The starting design was an 82-residue minibinder that laid its four β-strands against the FeoA-like domain-containing protein of a ferrous iron transporter from the Terrabacteria group.

Target sequence: MNYLYEICPGQRAKVRNVNAPASLRQRLLDLGLVPDTVIECVGRSPGGDPSAYLIRGAVIALRRKDCGGITVWPD

Starting binder: GKYLLFIYQAKNGNLALDVVLPNGESRSNGPHPGYDVIAVKLSSDIDELKAAVRAAYEEYKDEDPNAEEDLESMLAVLEELQ

In silico complex, binder last:
């Protein structure tokens, strides 16, 4: 299974599709979350959600409800 | 190692944090169910984490009914890591 939220802290993957509602999708694309970009999970909130991801040198937090449609290729 | 800081805003405007330590343990200034994440920071430098907390306080203090209390409690969590 190849969803962004499935990668564990320390794991990397390449973004495949950014499926999200239009306004959220545009914000993610502006942050550089585009196909073929390498993304790394750097940790999770203690409650298990949101997770923190490293994208092009920036760390951002994404909740599963916001990023559930983002798919990746396994690294 | 590096710490991972999350700063949250509740619907009523209160601010809170979680910090995940390099060993995987975490600390918080209280439970945060349903909070929005307004900032995240990965750093090995506790002073950078404190700066992120102070920046969030300055940005959101007009919305936070307990702004100074939240700042003090969040900073206290970070002080215990030093």
């Amino acid at each position: 299974m190849n969803y962004l939220y499935e990668i564990c802290p320390g794991q990397r993957a390449k973004v495949r599709n950014v499926n999200a509602p239009a306004s959220l999708r545009q914000r993610l694309l502006d942050l550089g979350l585009v196909p073929d970009t390498v993304i790394e999970c750097v940790g999770r909130s203690p409650g298990g959600d949101p997770s923190a991801y490293l994208i092009r040198g920036a760390v951002i937090a994404l909740r599963r409800k916001d990023c559930g449609g983002i798919t990746v290729w396994p690294d | 190692g590096k710490y991972l800081l999350f700063i949250y805003q509740a619907k009523n405007g209160n601010l809170a944090l979680d910090v995940v330590l390099p060993n995987g343990e975490s600390r918080s200034n209280g439970p945060h169910p349903g909070y929005d994440v307004i900032a995240v920071k990965l750093s090995s430098d506790i002073d950078e984490l404190k700066a992120a907390v102070r920046a969030a306080y300055e940005e959101y203090k007009d919305e936070d009914p307990n702004a100074e209390e939240d700042l003090e409690s969040m900073l206290a969590v970070l002080e215990e890591l030093q």

Structures and outcomes alike were computed rather than measured, with each change judged by how a prediction model rated the interface.

In the middle of the site, binder Phe6 lay among target Arg44, Ser45, Pro50, Ala52 and Ala61. Binder Leu4, Val40 and Leu42 covered a largely nonpolar patch on the target's strands, while binder Asp18, Val20 and Ser26 gathered around Pro46 in a target loop. This design served as the current lead until a variant bettered it.

The first variant was Asp36Glu + Val53Ala. Binder Asp36, on strand 4, grazed target Arg63, and Val53, on helix 1, had no steady contact. Predicted binding was essentially unchanged. Glu36 brushed the same arginine and Ala53 stayed clear of the target, and neither was kept.

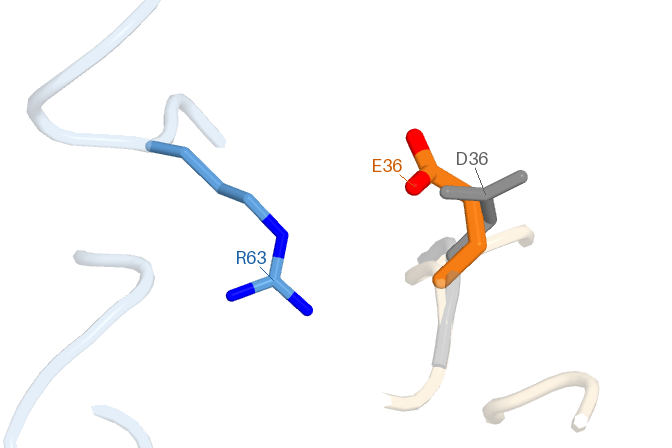
Asp36Glu beside target Arg63, with the old side chain gray, the new one orange and the target's residues blue. Each close-up shows one of several predicted models, with close polar atoms joined by dashes; a bond that most other predictions lack is treated as absent in the text.

Phe6Ile + Leu42Met changed the central ring on strand 1 and the strand 4 leucine resting on target Val42 and Val59. The variant came out far behind in the prediction. Met42 kept both valines, but Ile6 reached only target Pro50, and binder Val20 left Pro46. A short, branched side chain probably could not span the surface the ring had covered.

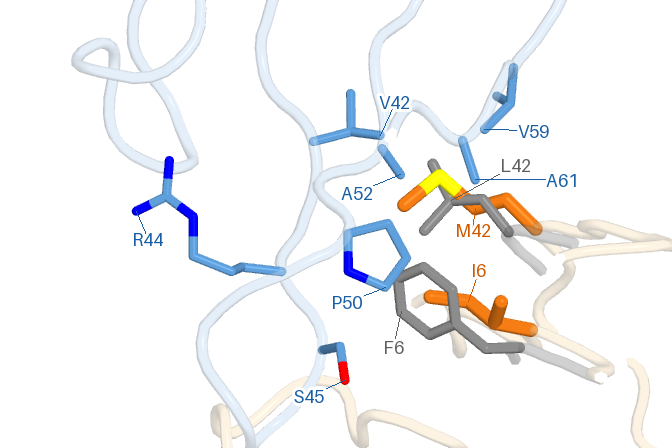
Phe6Ile + Leu42Met with target Val42, Pro50, Ala52, Val59 and Ala61.

Leu4Lys + Asp18Asn replaced the strand 1 leucine over target Gly43 and Ala52 and the strand 2 aspartate against Pro46. Predicted binding was much weaker, and the model found no reliable placement for the binder. Burying a lysine against glycine and alanine may have been costly, though the asparagine could have contributed.

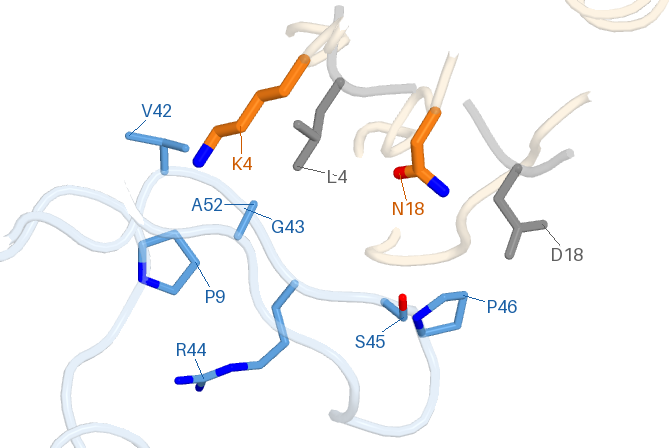
Leu4Lys + Asp18Asn with target Gly43, Ser45, Pro46 and Ala52.

In Phe6Arg + Val37Trp, the central ring changed along with a strand 4 valine that touched target Pro50. By the model, this variant was far less likely to bind. Its pose was uncertain, but a charge and a bulky indole plausibly fitted poorly around that proline.

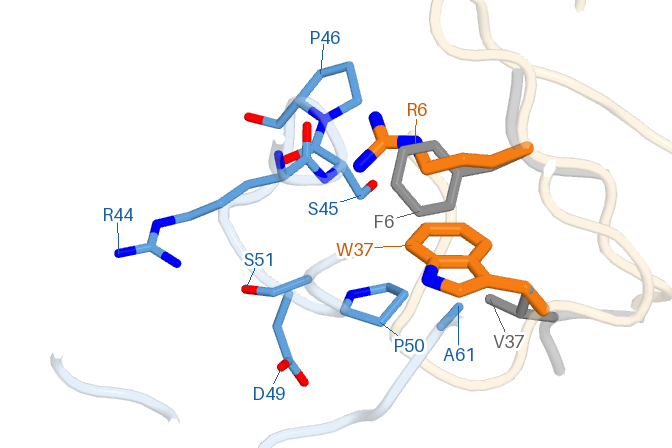
Phe6Arg + Val37Trp laid onto the earlier design's pose, near target Arg44, Ser45, Pro50 and Ala61.

Tyr8Val + Asp18Glu altered the strand 1 tyrosine that hydrogen-bonded to target Ser45 and the aspartate beside Pro46. The pair was inferior by the score. Glu18 bonded to Ser45 while still touching Pro46, but Val8 made no steady contact and binder Phe6 lost target Ala61. The new bond apparently did not make up for the missing tyrosine.

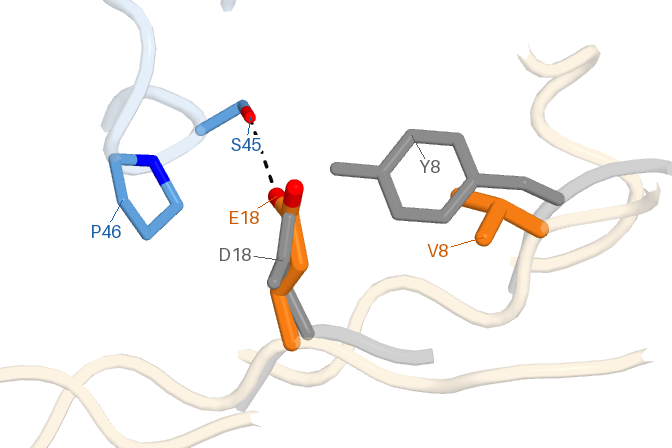
Tyr8Val + Asp18Glu with target Ser45 and Pro46.

Phe6Asp + Val20Glu put acids in place of the central ring and the strand 2 valine on target Pro46. This was predicted to destabilize the complex severely, and no trustworthy pose emerged. Carboxylates are expensive to strip of water, which likely told against them on these prolines and alanines.

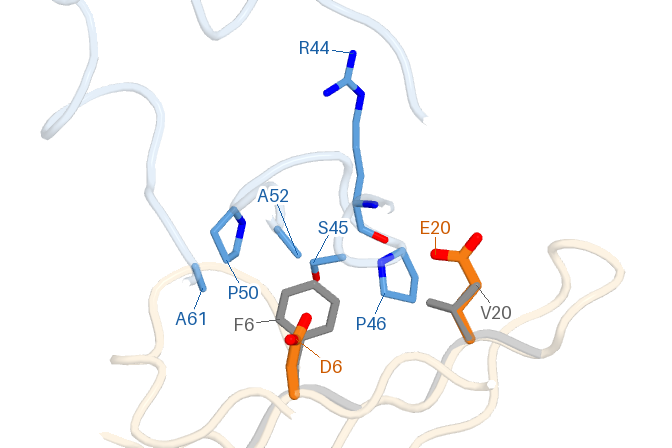
Phe6Asp + Val20Glu laid onto the earlier design's pose, near target Pro46, Pro50, Ala52 and Ala61.

Asp18Glu + Val20Ile added a carbon to each of two strand 2 residues that touched target Pro46. Predicted binding was stronger, and this became the current lead. Glu18 hydrogen-bonded to target Ser45, and Ile20 skimmed Arg44, Ser45 and Pro46. Binder Tyr8 gave up Ser45 to lie against Pro50, while Phe6 traded target Arg44 for Ser51. The longer acid may have freed the tyrosine to pack, although neither substitution was tested alone.

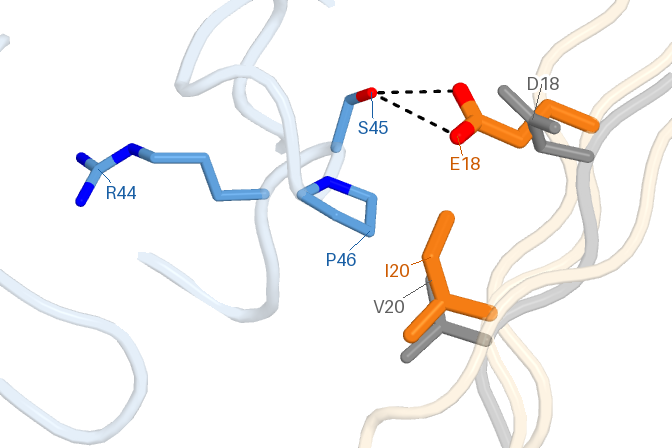
Asp18Glu + Val20Ile with target Arg44, Ser45 and Pro46.

Ala51Glu + Arg54Glu changed two helix 1 positions with no lasting target contact. The variant came out about level with the current lead in the prediction and was set aside. Neither glutamate engaged the target, presumably why the added charge mattered so little.

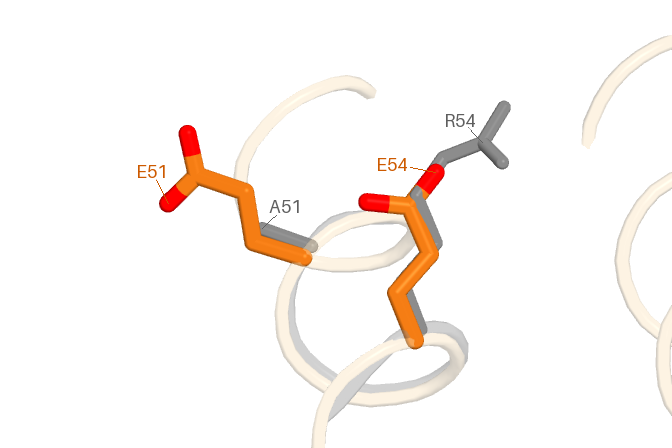
Ala51Glu + Arg54Glu, with no target residue close enough to draw.

Leu4Tyr + Ser26Gln enlarged the leucine over target Gly43 and Ala52 and the strand 3 serine against Pro46. It fell far behind in the prediction, and the binder could not be placed with confidence. Crowding at either position is a reasonable guess.

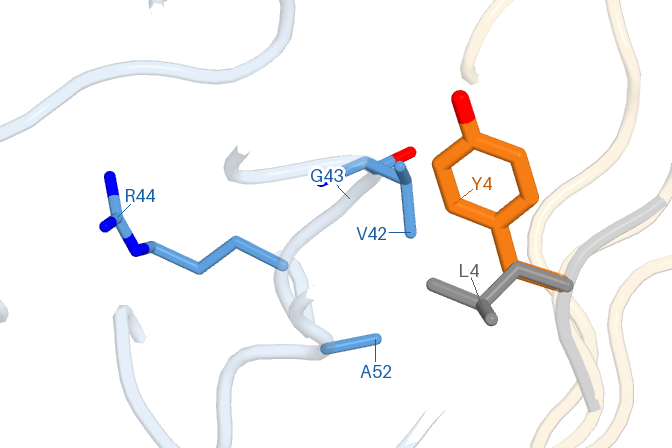
Leu4Tyr laid onto the earlier design's pose, near target Val42, Gly43, Arg44 and Ala52.

Glu18Gly + Ile20Arg exchanged the glutamate bonded to target Ser45 and the isoleucine skimming that stretch. The result was markedly inferior by the score. Arg20 hydrogen-bonded to the backbone of target Arg44 and Ser45, but Gly18 scarcely reached Pro46 and binder Tyr8 came off Pro50. The lost packing and glycine's poor fit to a β-strand may have outweighed the new bonds.

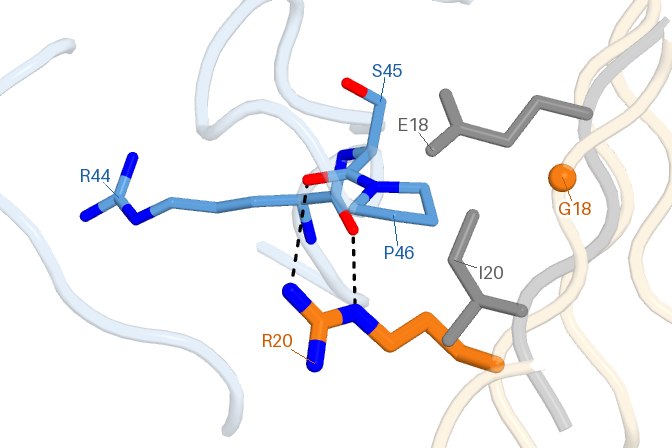
Glu18Gly + Ile20Arg with target Arg44, Ser45 and Pro46.

Phe6Ile + Tyr35His changed the central ring and a loop tyrosine that made a backbone hydrogen bond with target Arg63. Predicted binding was weaker. His35 preserved that bond, whereas Ile6 only grazed target Pro50, so the missing ring seems the likelier cause.

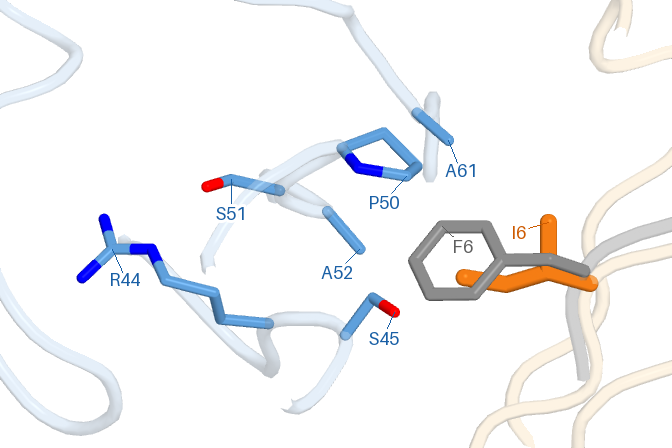
Phe6Ile with target Ser45, Pro50, Ser51, Ala52 and Ala61.

Glu18Asn + Val37Trp replaced the partner of target Ser45 and the valine that, in the current lead, touched target Pro50, Ala61 and Arg63. The model judged it less likely to bind. Trp37 kept those neighbors, Asn18 settled on Pro46, and binder Tyr8 returned to Ser45. Binder Phe6 regained target Arg44 but lost Ser51, Ala52 and Ala61, perhaps because the indole wedged the surfaces apart.

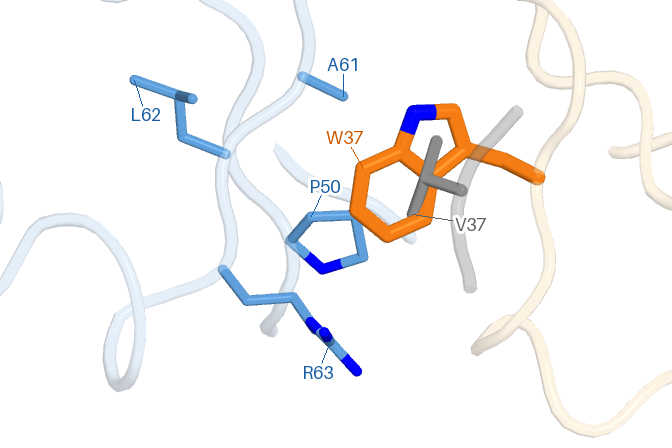
Val37Trp with target Pro50, Ala61, Leu62 and Arg63.

Glu18Asp + Leu42Ile shortened the acid bonded to target Ser45 and reshaped the leucine on Val42 and Val59. Together they were predicted to destabilize the complex greatly. Asp18 touched Pro46 instead of Ser45, and binder Tyr8 left Pro50 for the serine. Ile42 retained both valines. This resembled the starting arrangement, so the contacts do not fully explain so large a drop.

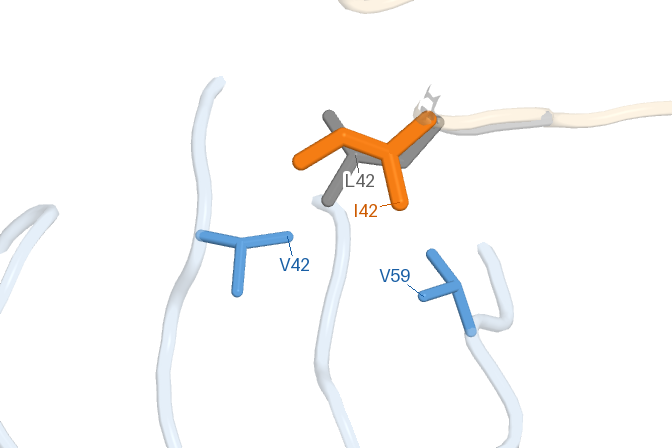
Leu42Ile with target Val42 and Val59.

His32Lys + Asp36Glu involved a loop histidine with a backbone hydrogen bond to target Arg63 and an aspartate that now had no steady partner. Predicted binding hardly moved, and the current lead stayed. Lys32 lost the bond and Glu36 brushed target Lys65, suggesting a tolerant rim.

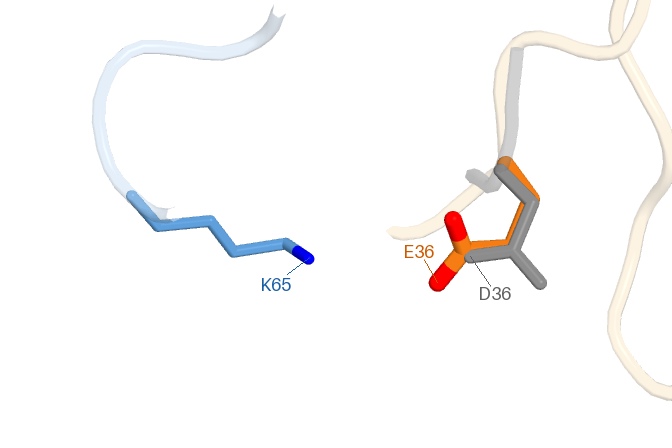
Asp36Glu with target Lys65.

Tyr8Trp + Val37Gln changed two residues lying against target Pro50, the valine also meeting Ala61 and Arg63. Predicted binding was far weaker. Trp8 stayed on Pro50, but Gln37 only just reached Ala61. Binder Phe6 lost target Ser51 and Ala61, and binder Ser26 lost Pro46. Added bulk, added polarity or both probably loosened the central packing.

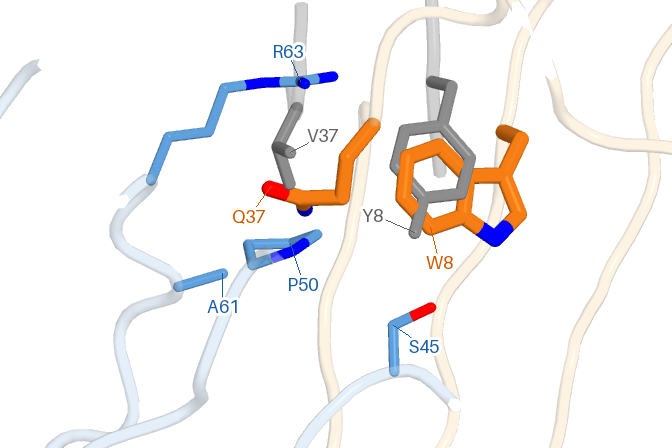
Tyr8Trp + Val37Gln with target Ser45, Pro50, Ala61 and Arg63.

Tyr35Asp + Ile38Val replaced the loop tyrosine bonded to target Arg63 and a strand 4 isoleucine with no steady target contact. It came out ahead in the prediction and became the current lead. Asp35 kept the backbone hydrogen bond and Val38 remained off the interface, so the contacts leave the gain unexplained. Attraction between the aspartate and the arginine is plausible, as is an effect of Val38 on the binder's own fold.

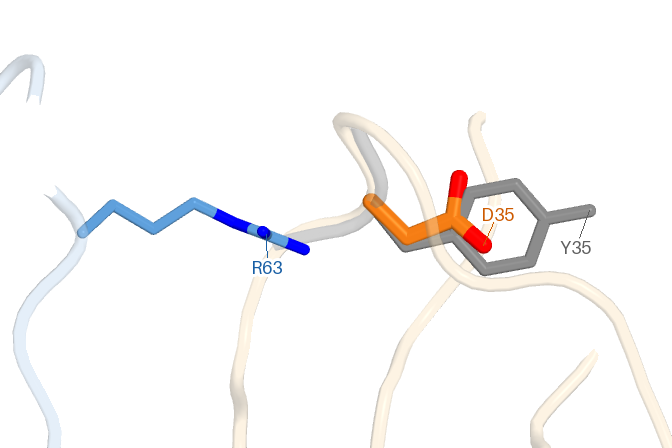
Tyr35Asp with target Arg63.

The best design overall therefore carried Asp18Glu + Val20Ile + Tyr35Asp + Ile38Val. Its interface was modelled with confidence, and its predicted binding was stronger than that of the starting design.

Final binder: GKYLLFIYQAKNGNLALEVILPNGESRSNGPHPGDDVVAVKLSSDIDELKAAVRAAYEEYKDEDPNAEEDLESMLAVLEELQ

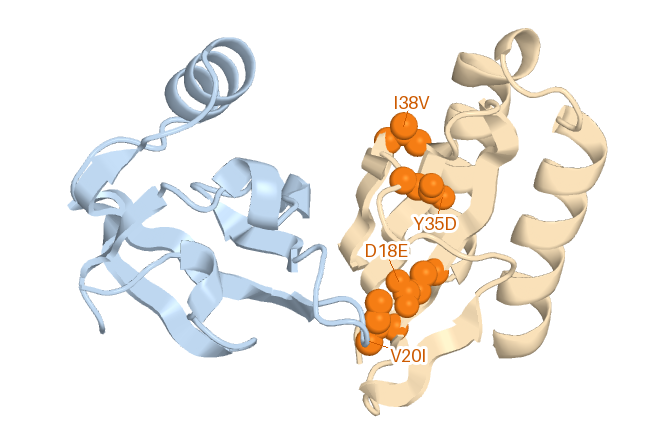
The whole final complex, with the target pale blue, the binder pale orange and the side chains that differ from the start as orange spheres.

Against this target, the predictions favor a closely fitted, mostly nonpolar sheet face. At its center they prefer phenylalanine at binder position 6, spread over target Pro50, Ala52 and Ala61, with tyrosine at 8 and a compact valine at 37 also meeting Pro50. Binder Leu4, Val40 and Leu42 supply aliphatic cover for the target's strands, though Val40 was never varied. At the target's loop, the favored combination is a glutamate at binder position 18, long enough to reach Ser45, with isoleucine at 20 and serine at 26 against Pro46. Near target Arg63, a backbone hydrogen bond from position 35 survives different side chains, and an acid there may help.

Because the substitutions came in pairs, these assignments remain inferences. The predictions argue against removing the rings at 6 and 8, placing charges at 4, 6 or 20, shortening Glu18, enlarging 4, 8, 26 or 37, and reshaping Leu42, while the changes tried on the helix and at 32 and 36 made little difference.